Designing an antibody against a Paenibacillus exosporium leader peptide

A glutamine stood out on this target, a polar side chain on a strand surface shared with leucines and glycines. The target was the exosporium leader peptide of an unclassified Paenibacillus, possibly just one domain of it. Every structure and outcome here was computed, and no binding measurement was involved.

Target sequence: MAFNPDGNSFISYPISQGPGVSKGYYSSQIPGLTALVLVENDSADITLTVQVLTYFGDNFSFEVLPGSTYSFNINSIQLIGILSSSGTGIATGTLALFPSFGFPLFSNSRTVQG

Starting antibody Fv: VH: DVQLQESGPSLVKPSQTLSLTCSVTGDSITSGPWSWIRKFPGNRLEYMGYVDAIGDTYYNPSLKSRISITRDTSKNQYYLDLNSVTTEDTATYYCANLTKGYWGQGTLVTVSA VL: DIVLTQSPATLSVTPGNSVSLSCRASQSVLKSLHWYQQKSHESPRLLIKYASERASGIPSRFSGSGSGTDFTLSINSVETEDFGMYFCQQNLLESYTFGGGTKLEIK

Modelled complex:
Amino acid sequence: MAFNPDGNSFISYPISQGPGVSKGYYSSQIPGLTALVLVENDSADITLTVQVLTYFGDNFSFEVLPGSTYSFNINSIQLIGILSSSGTGIATGTLALFPSFGFPLFSNSRTVQG
Amino acid sequence: DVQLQESGPSLVKPSQTLSLTCSVTGDSITSGPWSWIRKFPGNRLEYMGYVDAIGDTYYNPSLKSRISITRDTSKNQYYLDLNSVTTEDTATYYCANLTKGYWGQGTLVTVSA
Amino acid sequence: DIVLTQSPATLSVTPGNSVSLSCRASQSVLKSLHWYQQKSHESPRLLIKYASERASGIPSRFSGSGSGTDFTLSINSVETEDFGMYFCQQNLLESYTFGGGTKLEIK
Repeated sequence: MAFNPDGNSFISYPISQGPGVSKGYYSSQIPGLTALVLVENDSADITLTVQVLTYFGDNFSFEVLPGSTYSFNINSIQLIGILSSSGTGIATGTLALFPSFGFPLFSNSRTVQG
Repeated sequence: DVQLQESGPSLVKPSQTLSLTCSVTGDSITSGPWSWIRKFPGNRLEYMGYVDAIGDTYYNPSLKSRISITRDTSKNQYYLDLNSVTTEDTATYYCANLTKGYWGQGTLVTVSA
Repeated sequence: DIVLTQSPATLSVTPGNSVSLSCRASQSVLKSLHWYQQKSHESPRLLIKYASERASGIPSRFSGSGSGTDFTLSINSVETEDFGMYFCQQNLLESYTFGGGTKLEIK
């Protein structure tokens, strides 16, 4: 059961992309989505680099190693893309967004690495 | 060693379809993104698109109405079709795997009446 | 689309001197910016990936820096084999573009 402090549904996108490509998964109009962003990397040997552009704050880039999960609270998300590293096979995983419509009480969520 | 070789006509008439083949040896075309890039007179490069390991394609939006990139995994080849060409499509066309740094030698295609 | 603007268009340099080439993006590409060299009658060669990582076999006189919208390729002590075209390329999201290039030529 996924953790969702708001009690509402979340948005989930399957990650499926070849090695060495950058693929867009989410975009939003101004002012953007504020959410916990969770990426699960089910790939055997491909690292996923999660790239997040925001409207009003910093832009983010973080890596999710093969077999790992990473989560991060981000305000005003404009775009989320995923860059797959060089490797073999197909990069697979899950991008989940848990929208936060109030204060960012969820900014303290911790990444679990498998 | 991995080698990429472009093949196809060197001269194409306006309004026709430019069709090129990239033959790949030493690696499988199911292993990564395989791209087409062209260089215009004046040394300007344009990324045209790719077909990737799972068969998904990406096309440069400026070309999206005219371009098709396909593959034949049994021949280990991938293809470029560019429809409705004009003299402005005259360029050296490269097949490439940018992730691994492999490039073909390039083939000059001239579009002329 | 993300536009990459390279400057200067042409850079004349005496071998042994150092140069810097600029690439500016119309919006942030984070560190997804790569540098290629293309000599006359050759295919392009990857020099720098992800803004600052030298590709395999690239001499240490080549270095890259920057993030976001402003990127620099530096060549310390230019050698005669370094003359040619230099391109930046970005692959953020589903936007794959090249800059217009900088021609490095002997002064």

Numbering runs sequentially along each chain. HC and LC mark the antibody's heavy and light chains, and unmarked residues belong to the target. At the start, the LC loops lay across the strands around that glutamine, Q51, while the HC loops met the stretch from G18 to K23.

Trial 1. The edits were HC Y50K + LC L93A + LC E94D. HC Y50 had rested on V21 and LC E94 on K23, while LC L93 lay against L79 and G81 and hydrogen-bonded through its backbone to S22. The modelled interaction got much weaker, and no reliable pose emerged. Shortening the leucine and putting a charge beside V21 may both have cost hydrophobic packing.

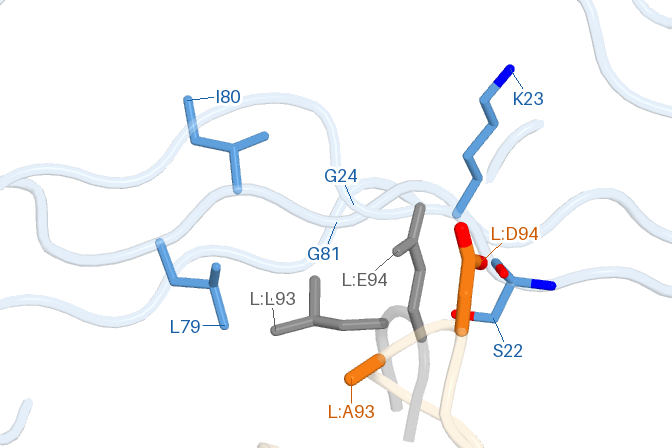
LC L93A + LC E94D near S22, K23, L79 and G81, with old side chains gray, new ones orange and target residues blue. These views use one predicted model apiece and draw its polar contacts as dashes; the discussion ignores those that don't recur across predictions.

Trial 2. Next came HC D52T + HC I54L + LC Y50R + LC L93I. HC D52 had grazed G18 and V21, HC I54 touched I90, LC Y50 covered L83, and LC L93 sat as before. The variant ranked far lower and could not be placed with confidence. Arginine was plausibly a poor partner for L83, though any of the edits could have contributed.

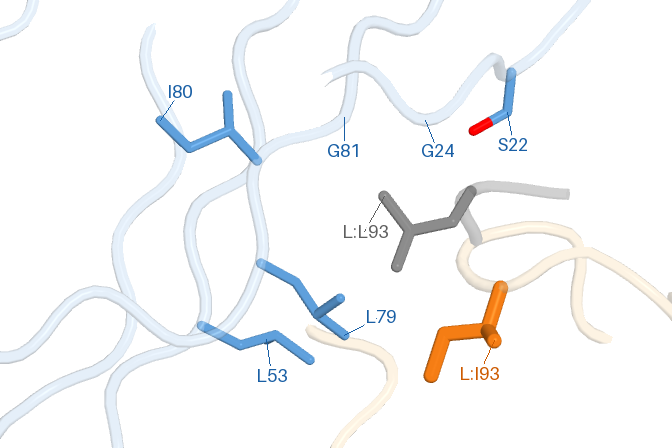
LC L93I beside S22, L79 and G81.

Trial 3. HC P33I + LC Y50H + LC N91H replaced the proline lying on G20 and V21, the tyrosine on L83, and an asparagine with a backbone hydrogen bond to S22. The predicted effect was strongly negative, leaving the binding geometry uncertain. Proline restrains a loop and offers a compact surface, which may have suited the exposed backbone at G20.

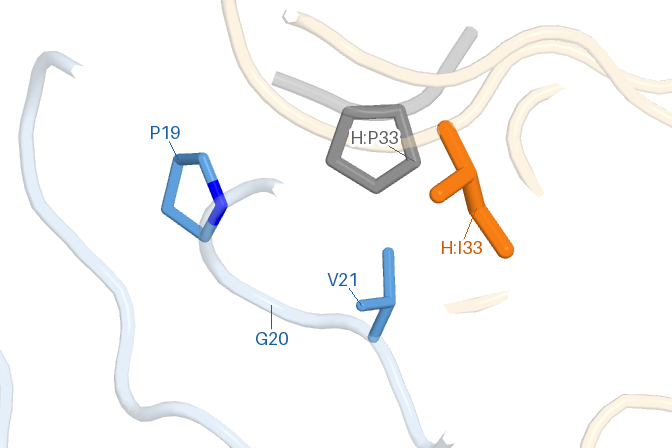
HC P33I next to P19, G20 and V21.

Trial 4. In HC Y50F + LC S28D + LC Y96N, the HC tyrosine had contacted V21, LC S28 had brushed L53 and N59, and LC Y96 had brushed V21 and S22. The combination was predicted to be deleterious, with no dependable pose. Such light contacts and a lost hydroxyl offered no clear explanation.

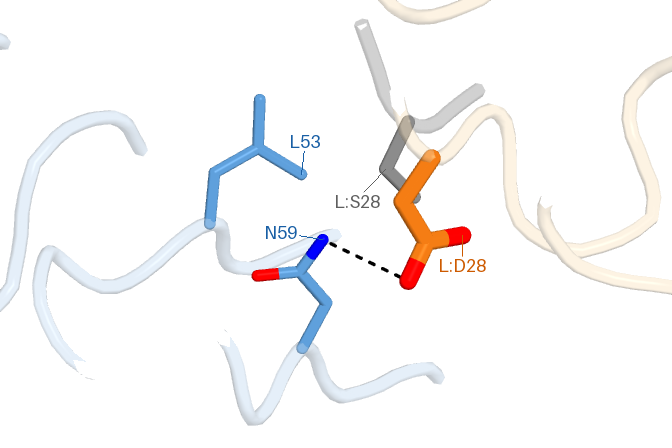
LC S28D near L53 and N59.

Trial 5. This trial combined HC I29V + HC T57I + LC L92F. Only LC L92 had a steady contact, against Q51. The modelled interaction got stronger, and the variant became the working design. LC F92 still lay on Q51, and both HC positions stayed clear of the target. A flat ring may have covered the glutamine better, although indirect HC effects could not be excluded.

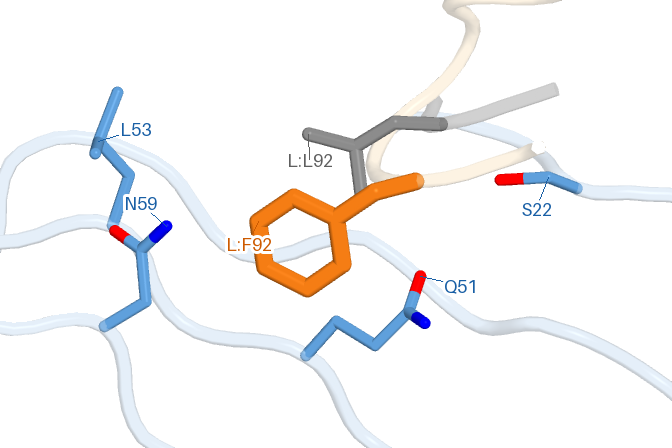
LC L92F with S22, Q51, L53 and N59.

Trial 6. LC S28D + LC L93T + LC Y96F altered the leucine on L79 and G81 and two marginal residues, LC S28 near N59 and LC Y96 near V21 and S22. By the model, this variant was far less likely to bind, and its position was unresolved. Threonine, being shorter and more polar than leucine, may have covered L79 poorly.

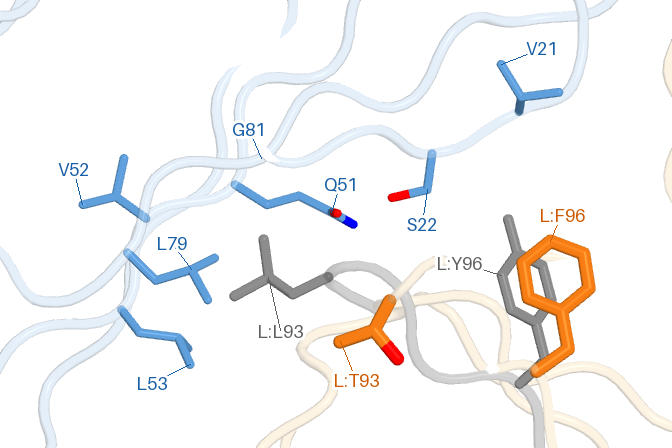
LC L93T + LC Y96F among V21, S22, L79 and G81.

Trial 7. HC P33N + LC F92L + LC L93F changed the residues facing G20 and V21, Q51, and L79 and G81, respectively. The variant ranked far below the working design, without a trustworthy pose. It gave up both the proline and the ring on Q51, and phenylalanine may have been too bulky for the space over G81.

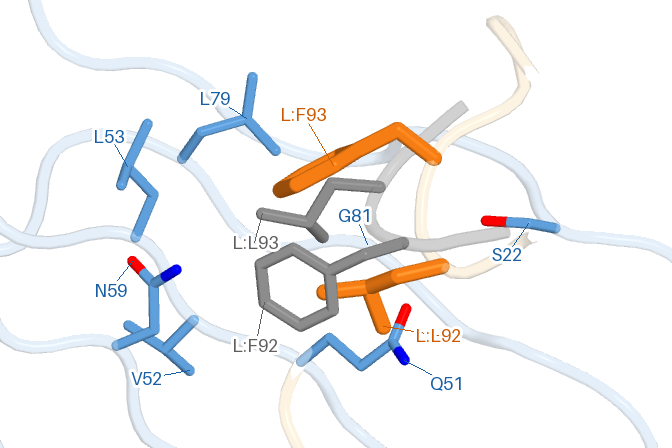
LC F92L + LC L93F near Q51, L79 and G81.

Trial 8. The pair LC L30N + LC S32N replaced a leucine then resting on N59 and F60 and a serine hydrogen-bonded to Q51. The predicted effect was positive, and both edits joined the working design. Each asparagine hydrogen-bonded to Q51, and LC N30 also pressed against it. LC S28 gained contact with L53, while HC T99 lost its packing on G20. Amides both donate and accept hydrogen bonds, which probably made them good partners for glutamine.

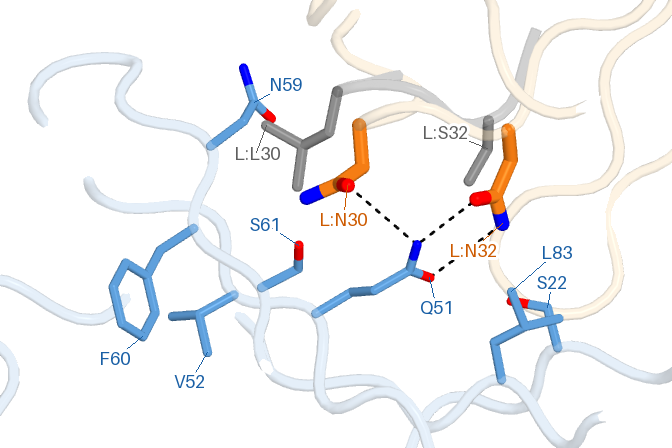
LC L30N + LC S32N around Q51, N59 and F60.

Trial 9. LC F92E + LC L93G + LC Y96F followed. LC F92 had spanned Q51 and L79, LC L93 had met S22, L79 and G81, and LC Y96 had skimmed V21 and S22. The modelled interaction weakened sharply, and no convincing pose remained. The edits probably stripped the nonpolar cover from L79, and glycine may have loosened the loop.

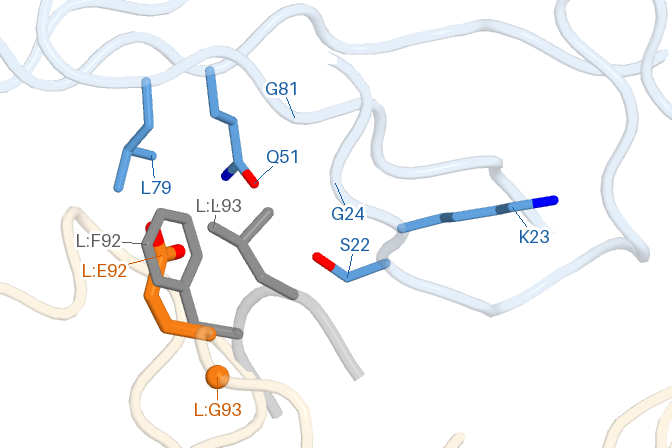
LC F92E + LC L93G beside S22, Q51, L79 and G81.

Trial 10. With LC N30H + LC F92S + LC E94T, the outgoing residues were an asparagine bonded to Q51, the ring on Q51 and L79, and a glutamate that touched K23 and paired backbones with S22. The predicted effect was strongly negative, and the antibody shifted. LC H30 hydrogen-bonded to N59 and touched S61, LC S92 only grazed S22 and Q51, and LC T94 met S22, K23 and G24. HC D56 gained a salt bridge to K23, but HC packing on G18, P19 and G20 was lost. New polar bonds apparently did not make up for that packing.

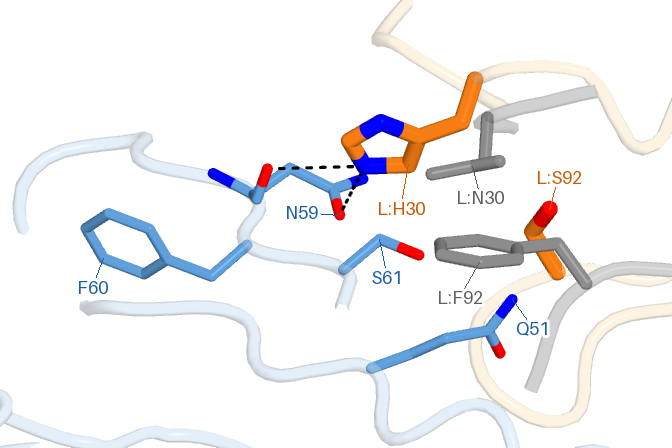
LC N30H + LC F92S with Q51, N59 and S61.

Trial 11. The edits were HC D52R + HC I54P + LC L93F + LC E94R. HC D52 had skimmed G18 and V21, HC I54 lay on Q17, G18 and I90, and the LC pair met S22, K23, L79 and G81. The set was predicted to be highly deleterious, and the placement was unreliable. Arginine beside K23 may have been repelled, and proline may have distorted the HC loop.

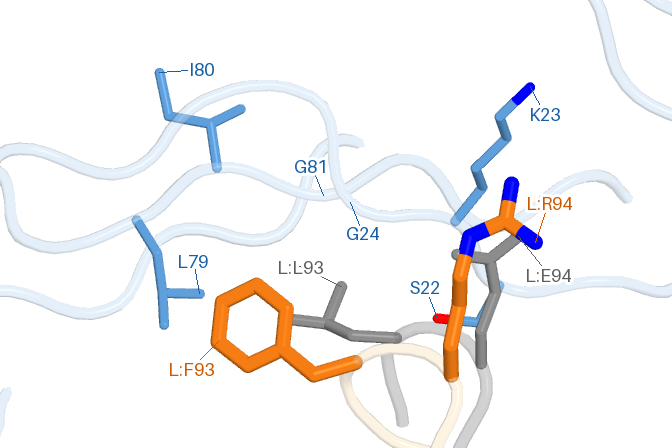
LC L93F + LC E94R near S22, K23, L79 and G81.

Trial 12. HC D52Y + LC F92T exchanged the aspartate at the edge of G18 and V21 and the ring over Q51 and L79. The model made binding much less likely and settled on no firm pose. Tyrosine may have crowded the target's loop, or threonine may have left Q51 uncovered.

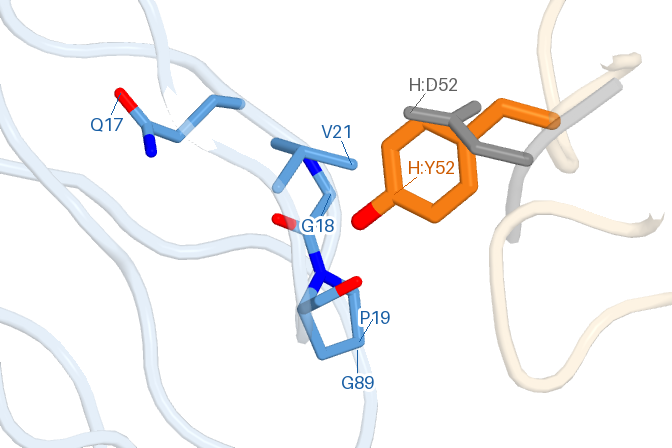
HC D52Y beside G18, P19 and V21.

Trial 13. This trial brought HC G32L + HC I54L + HC T99V + LC N30F. HC G32 had hardly reached P19, HC I54 lay on Q17, G18 and I90, HC T99 hydrogen-bonded to the G20 backbone, and LC N30 to Q51. The variant ranked higher and became the working design. HC L32 met P19, HC L54 kept the same partners, and HC V99 rested on G20. LC F30 spread across Q51, V52, L53, N59 and S61. LC F92 gained L53, while LC S28 lost L53 and N59, and LC L93 lost G81. Broader packing seemed to outweigh the lost hydrogen bonds.

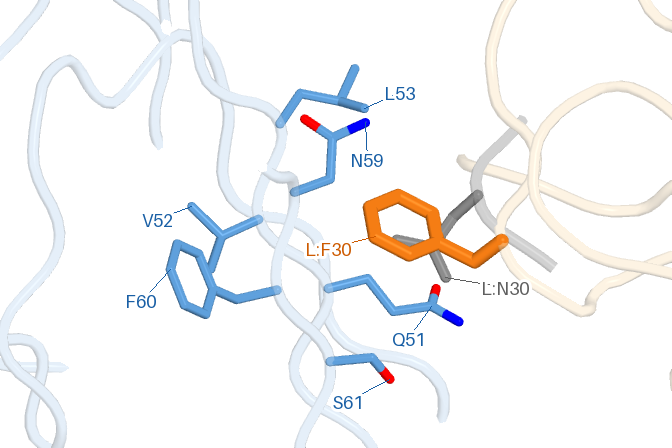
LC N30F with Q51, V52, L53, N59 and S61.

Trial 14. HC L32D + HC L54I replaced the leucine on P19 and the one on Q17, G18 and I90. The pair was predicted to be neutral, so the working design stayed. HC D32 made no lasting contact, and HC I54 kept the leucine's partners. The contact with P19 from this position therefore looked dispensable.

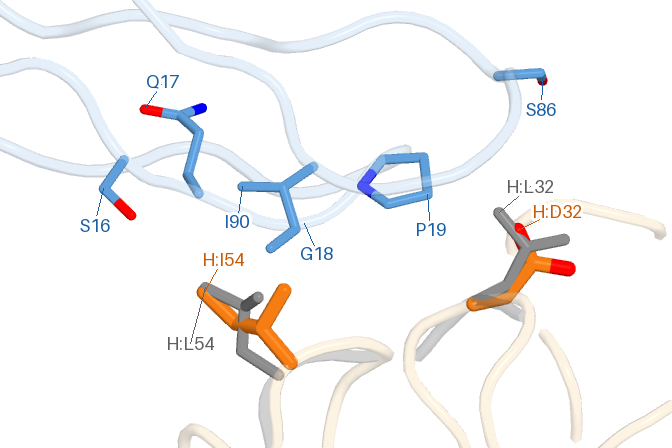
HC L32D + HC L54I near Q17, G18, P19 and I90.

Trial 15. HC L32G + HC L54I returned those same leucines to their starting identities. The ranking was essentially unchanged, and the leucines were retained. HC G32 only brushed P19, while HC I54 again lay on Q17, G18 and I90. This suggested that the gain in trial 13 came from HC T99V, LC N30F or both.

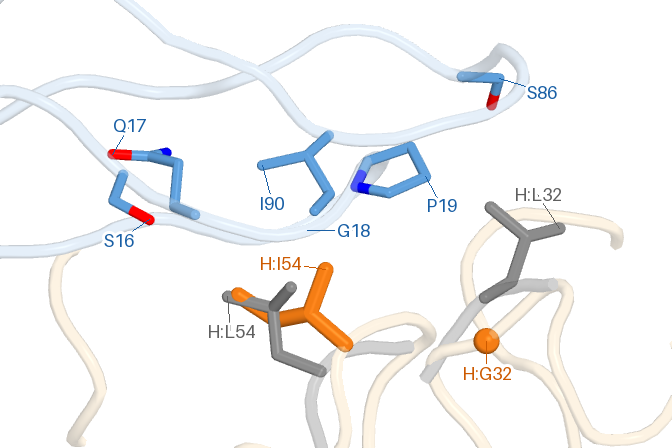
HC L32G + HC L54I with Q17, G18, P19 and I90.

Trial 16. HC A53N + HC L54Y + LC F30S + LC N32L changed the alanine on P19, the leucine on Q17, G18 and I90, the ring spanning Q51 and its neighbours, and the asparagine bonded to Q51. The modelled interaction became far weaker, with no credible pose. Serine could not match the ring's area, nor leucine supply a side-chain hydrogen bond, but the HC edits may have shared the blame.

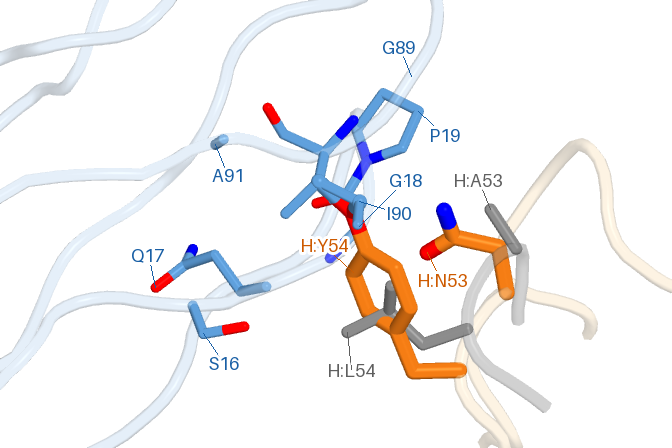
HC A53N + HC L54Y beside Q17, G18, P19 and I90.

The best design overall was that of trial 13, which ranked far higher than the start and had a confidently predicted interface. It carried HC I29V + G32L + I54L + T57I + T99V and LC L30F + S32N + L92F.

Final sequence: VH: DVQLQESGPSLVKPSQTLSLTCSVTGDSVTSLPWSWIRKFPGNRLEYMGYVDALGDIYYNPSLKSRISITRDTSKNQYYLDLNSVTTEDTATYYCANLVKGYWGQGTLVTVSA VL: DIVLTQSPATLSVTPGNSVSLSCRASQSVFKNLHWYQQKSHESPRLLIKYASERASGIPSRFSGSGSGTDFTLSINSVETEDFGMYFCQQNFLESYTFGGGTKLEIK

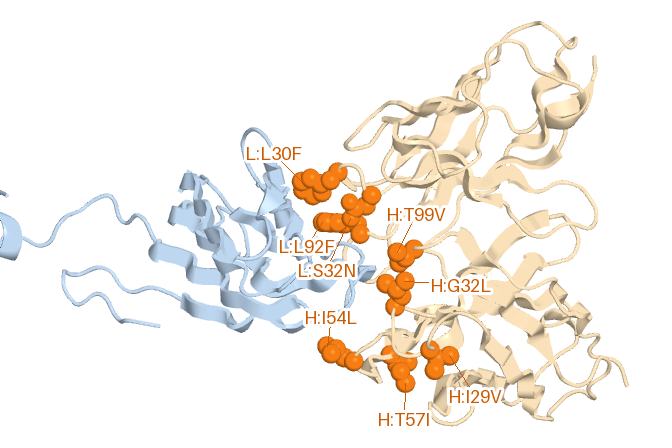
The whole final complex, with the target pale blue, the binder pale orange and side chains that differ from the start as orange spheres.

The predictions favored surrounding Q51 with aromatic rings at LC 30 and LC 92 and a hydrogen-bonding partner, asparagine, at LC 32. They favored keeping LC L93 on L79, LC Y50 on L83 and LC E94 beside K23, with the backbone of that LC loop bonded to S22. Along Q17 to V21 they favored nonpolar contacts from HC P33, HC A53, HC V99 and leucine or isoleucine at HC 54, while HC 32 was tolerant.

The changes to avoid, by the model, were small or charged residues at LC 92, replacements for LC L93 or HC P33, and bulky residues at HC 52. Each was tried only alongside other edits, so these warnings remain inferences.